# Mutating a nanobody against an NAD(P)-binding domain protein

The target is an NAD(P)-binding domain-containing protein from *Paraburkholderia fynbosensis*.

Target sequence: MKIGIIGAGNIGRVLALRWVEHGHEVLIGNSRGPDTLADVARETGAKPADLADVVRGAAVIVVTIPEKKVLDLPAGLFDDVPETTVV

Starting nanobody, numbered sequentially: QVQLQESGGGLVQAGGSLRLSCAASEHSDSLQTFGWFRQAPGKEREFVAAIITVLGRTYYADSVKGRFTISRDNAKRTQYLQMSSLKPEDTAVYYCAAADFVLFGAPPEFYFYWGQGTQVTVSS

All structures and binding effects described here are computed, not measured.

## 1. F101Y

In the F101Y variant, predicted recognition of the target is about equal to that of the parent, the best design so far, which stays unchanged. In CDR3, F101 rests against target I11, L15 and V62. Tyrosine keeps L15 and V62 but loses I11, and its added hydroxyl brings no evident benefit among these nonpolar side chains.

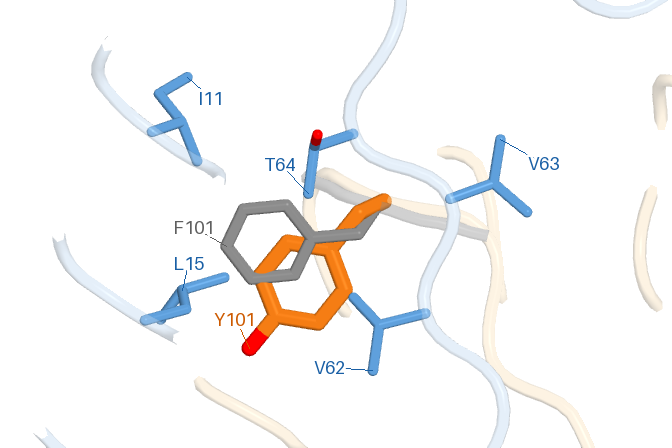
F101Y, with the old side chain in gray, the new one in orange, and target I11, L15, V62, V63 and T64 in blue. Throughout, dashed lines are the polar contacts of just the one model drawn; a bond that most other predictions lack is treated as absent in the text.

## 2. F112M

Scoring of F112M against the target places it level with the parent, so it is not kept. Neither phenylalanine nor the more flexible methionine holds a lasting target contact from this CDR3 position, which fits the neutral prediction.

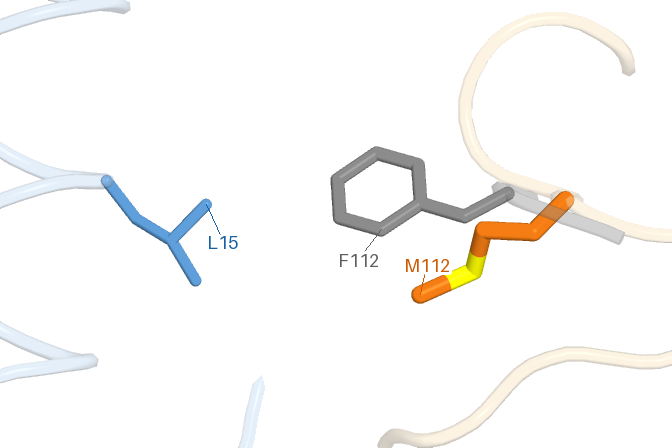
F112M, shown with target L15.

## 3. V54I

The V54I variant's modelled engagement with the target likely remains steady. V54 in CDR2 lies against target helix residues E67, V70 and L71, and isoleucine keeps E67 and L71 without V70. The site appears to tolerate a slightly larger branched aliphatic side chain without rewarding it. V54 stays.

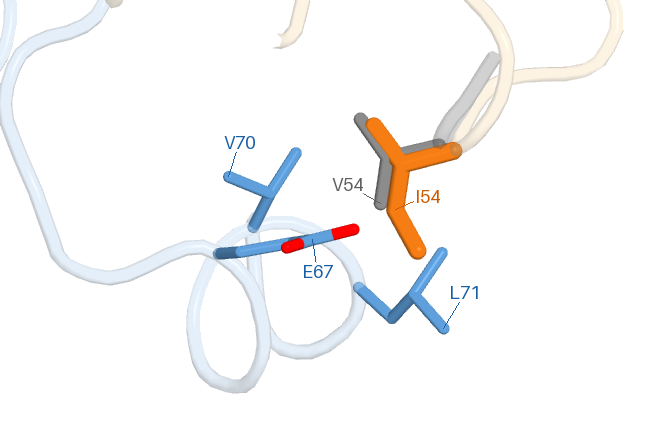
V54I beside target E67, V70 and L71.

## 4. T53P+Y59S

By the model's reckoning, the T53P+Y59S variant is a stronger binder than the parent, and both CDR2 mutations carry forward. Position 53 has no persistent target contact before or after. Y59 lies against target loop residues P82 and E83, whereas the small, polar serine touches only E83. Elsewhere, binder F110 gains contact with target V62.

Proline may stiffen CDR2, or serine may fit more easily beside the target loop, but this variant cannot separate their contributions.

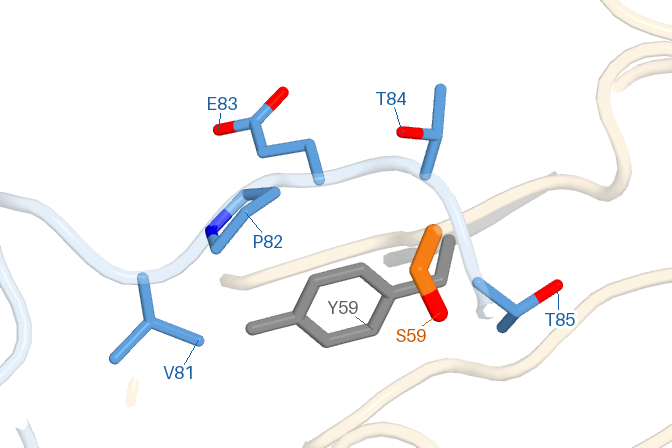
Y59S beside target V81, P82, E83, T84 and T85.

## 5. F112M

With F112M made on the new parent, predicted recognition of the target improves, and the mutation is kept. Position 112 still makes no stable contact, and binder R57 loses its packing against target F78, so the contacts do not explain the gain. The same mutation is neutral in variant 2, suggesting that its value depends on the CDR2 background.

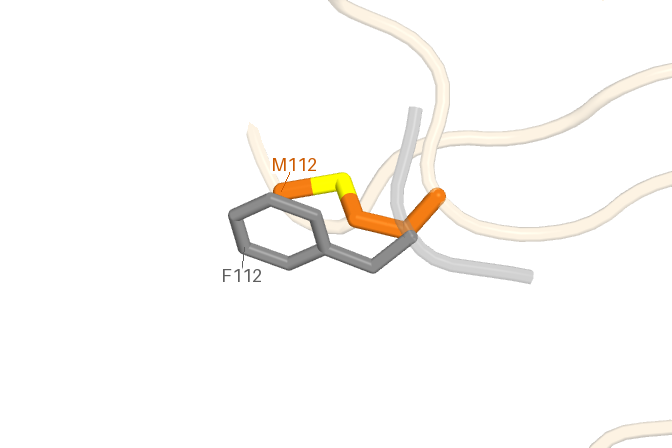
F112M, with no target residue near enough to draw.

## 6. Q32P

Scoring of Q32P places its predicted binding far below the parent's, and Q32 stays. This CDR1 glutamine leans on target E67. Proline gives up that contact, and binder framework residue F47 also parts from target T85. Proline lacks glutamine's reach and restricts the backbone, so the cost may include a change in loop shape.

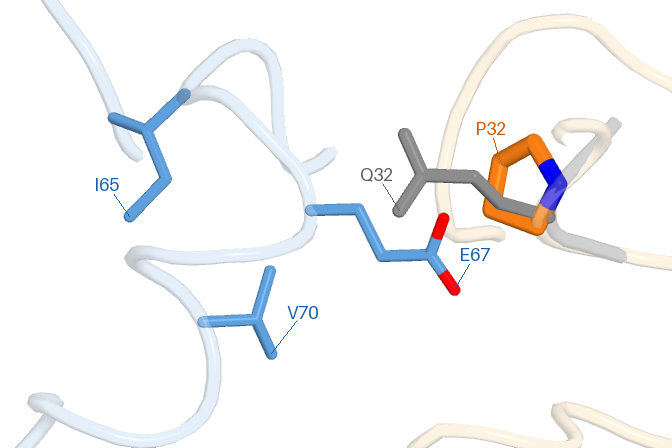
Q32P near target I65, E67 and V70.

## 7. L55W+R57D

The L55W+R57D variant's engagement with the target is predicted to fade sharply, and the pair is dropped. In the parent's CDR2, L55 sits against target V70 and F78, while R57 hydrogen-bonds to the backbone of target F78 and V81.

The variant cannot be placed reliably, so its contacts are unknown. Tryptophan may be too bulky, and aspartate cannot donate hydrogen bonds as arginine does. Either or both could be responsible.

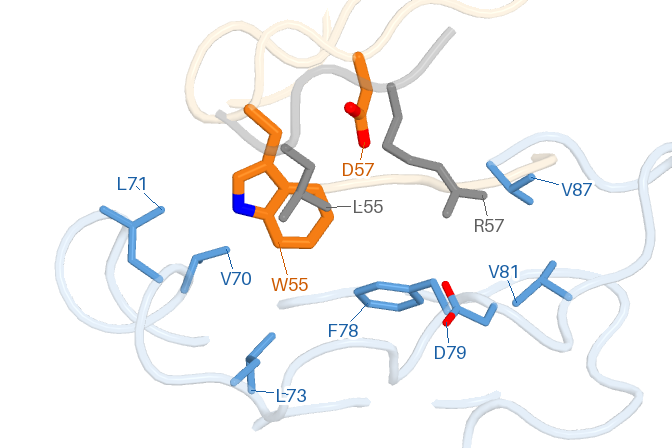
L55W+R57D among target residues including V70, L71, F78, D79 and V81.

## 8. R57N+L103A

By the model's reckoning, R57N+L103A is a much weaker binder than the parent, which is retained. No dependable bound arrangement emerges. Asparagine may be too short to reach the target backbone at F78 and V81, while alanine removes most of the CDR3 side chain that meets target V62. The loss cannot be assigned to either mutation alone.

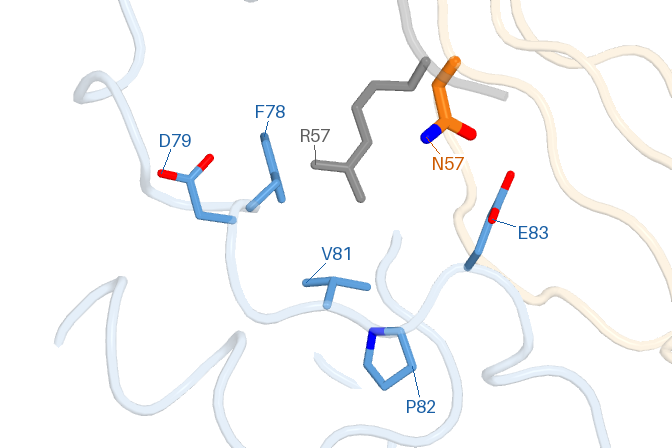
R57N with target F78, D79, V81, P82 and E83.

## 9. L55Y

In the L55Y variant, predicted recognition is poorer than in the parent, so L55 stays. Tyrosine preserves the contacts with target V70 and F78, adds L71 and hydrogen-bonds to the V70 backbone. However, neighboring binder V54 loses target E67. The larger ring may shift CDR2 enough to outweigh its own added contacts.

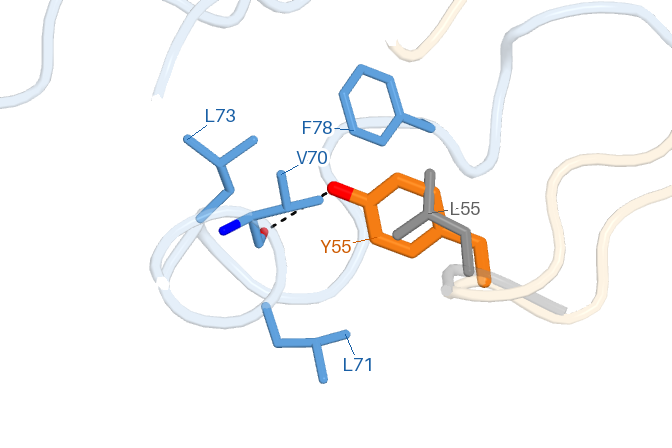
L55Y against target V70, L71, L73 and F78.

## 10. F104Y

Scoring of F104Y puts it far below the parent in predicted binding, and it is discarded. F104 in CDR3 forms a backbone-to-backbone hydrogen bond with target strand residue I61, and its ring nestles among target I61, F78 and V81.

The tyrosine variant yields no trustworthy complex. Since only a hydroxyl is added, a plausible inference is that this hydrophobic site lacks the room or the polar partner for it.

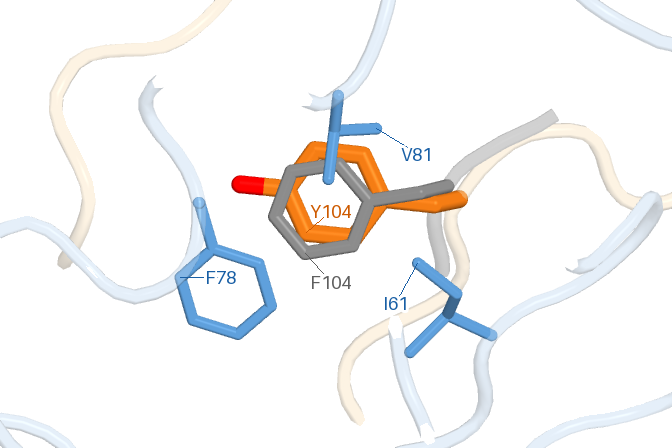
F104Y with target I61, F78 and V81.

## 11. T58Y

The T58Y variant's computed engagement likely holds steady, and the parent is unchanged. Threonine and tyrosine both merely graze target E83 from this CDR2 position, so the ring seems to find little to use. Binder R57 regains packing against target F78, without an evident benefit.

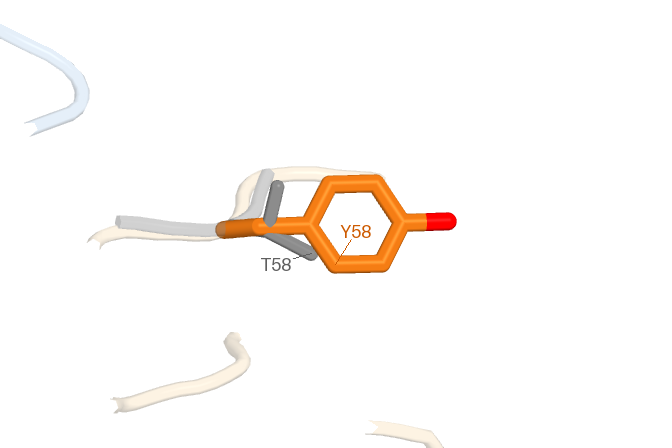
T58Y, with no target residue within drawing range.

## 12. L55V

The model rates L55V a much weaker binder than the parent, and L55 again stays. Leucine fits against target V70 and F78, but the shorter valine only brushes them. Together with L55Y, this suggests that both reach and shape matter here: valine is hydrophobic but falls short, while tyrosine reaches but may crowd the site.

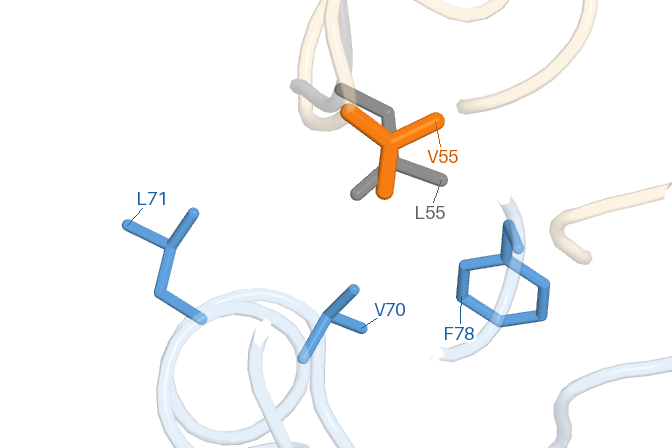
L55V near target V70, L71 and F78.

## 13. S59Y+V102I

In the S59Y+V102I variant, modelled recognition is poorer than in the parent, and neither mutation is kept. The restored tyrosine touches target V81 and P82 as well as E83. In CDR3, isoleucine keeps valine's backbone hydrogen bond and packing with target V63 and adds target V70. Binder R57 also regains packing against target F78.

These added contacts do not explain the decline. A preference for serine at 59 would agree with variant 4, but neither variant isolates that position.

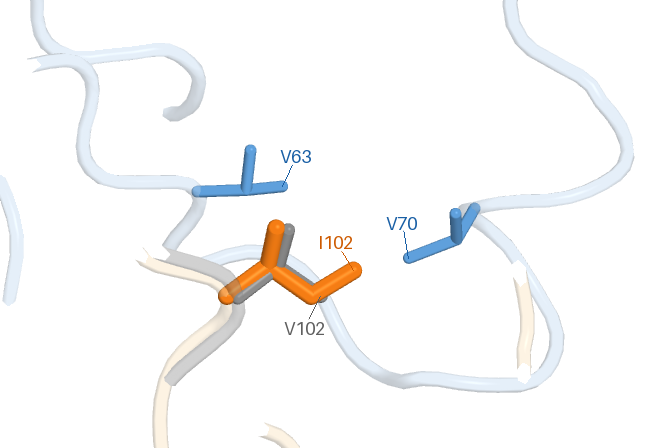
V102I beside target V63 and V70.

## 14. R57W

Scoring of R57W places its expected binding below the parent's, so R57 stays. Tryptophan lies against target V81 but loses arginine's hydrogen bonds to the backbone of target F78 and V81. A long, flexible donor probably suits this loop's carbonyls, which also fits the losses in the paired variants carrying R57D and R57N.

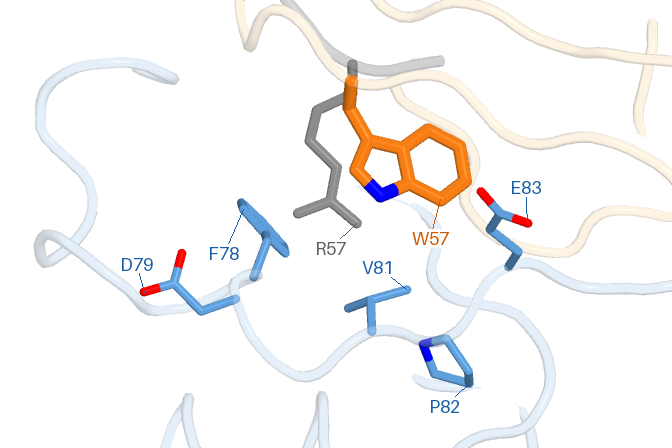
R57W alongside target F78, D79, V81, P82 and E83.

## 15. L103F

The L103F variant's engagement is expected to fall steeply, and L103 stays. Leucine contacts target V62, whereas the phenylalanine variant has no reliably modelled binding position. Binder V102 and F104, on either side, both hydrogen-bond to the target strand, so a rigid ring between them might disturb that pairing. The variant carrying L103A also fares badly, so smaller is not necessarily safer.

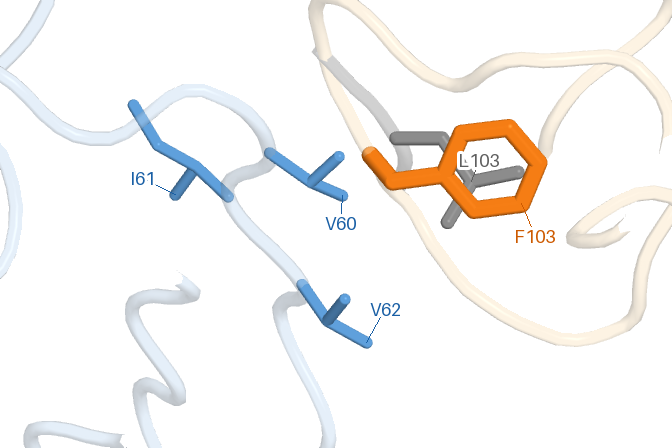
L103F next to target V60, I61 and V62.

## 16. P107I

By the model's reckoning, P107I is a stronger binder and becomes the parent. The CDR3 proline only skims target V60, while isoleucine settles against target M1, V60 and V86. Better coverage of this nonpolar patch probably drives the gain, although freeing the backbone from proline could contribute.

Other contacts shift too. Binder F47 moves from target T85 to T84, binder V54 loses target L71, and binder L103 loses target V62.

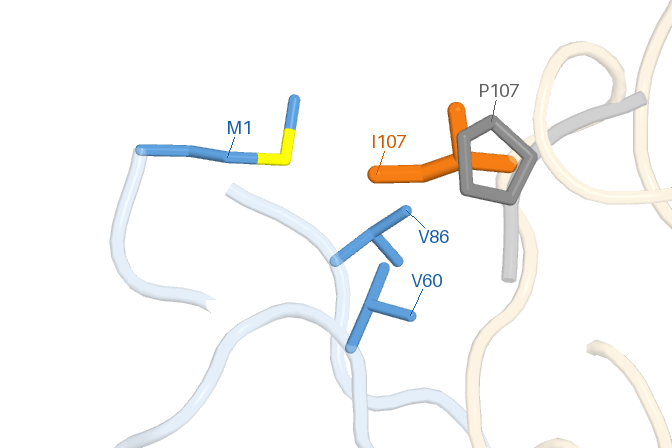
P107I with target M1, V60 and V86.

## 17. V54H

In the V54H variant, predicted recognition is far poorer than in the parent, and V54 stays. Valine contacts target E67 and V70. Histidine keeps E67 and adds a hydrogen bond to it, but loses V70. The neutral V54I also loses V70 on an earlier parent, so histidine's polarity or ring shape is a likelier cause than that lost contact alone.

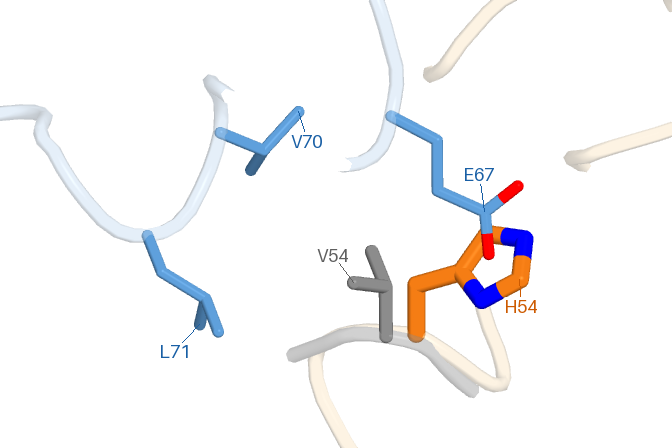
V54H beside target E67, V70 and L71.

## The final design and what the target favors

The best design is variant 16, which carries T53P+Y59S+P107I+F112M. It is predicted to bind far better than the starting nanobody, with moderate confidence in the modelled interface.

Final sequence: QVQLQESGGGLVQAGGSLRLSCAASEHSDSLQTFGWFRQAPGKEREFVAAIIPVLGRTSYADSVKGRFTISRDNAKRTQYLQMSSLKPEDTAVYYCAAADFVLFGAIPEFYMYWGQGTQVTVSS

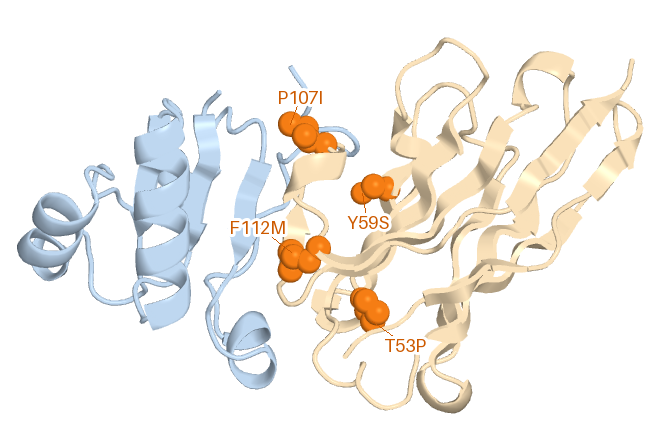
The final complex, with the target in pale blue, the binder in pale orange, and side chains that differ from the start as orange spheres.

The predictions favor a CDR3 that pairs with the target strand, through backbone hydrogen bonds from binder V102 to target V63 and from binder F104 to target I61. Around this pairing they favor closely fitted hydrophobic side chains: leucine at 103, phenylalanine at 104 and isoleucine at 107. Position 101 accepts phenylalanine or tyrosine. Binder F110, never mutated, covers target M1, I3, W19 and V60.

In CDR2, they favor valine or isoleucine at 54, leucine at 55 to span target V70 and F78, and arginine at 57 to reach the target loop's backbone. Binder Q32 meets target E67, while binder S59, Y60 and K65 gather at target E83, with K65 forming a salt bridge. P53 and S59 are supported only as a pair, and M112 helps only with that pair present.

The predictions argue against proline at 32, histidine at 54, valine or tyrosine at 55, tryptophan at 57, phenylalanine at 103 and tyrosine at 104. Enlarging a side chain that is already well seated brings no predicted gain here, even when it adds contacts. The clearest favorable move is to extend an aliphatic side chain onto nonpolar target surface that the position scarcely reaches.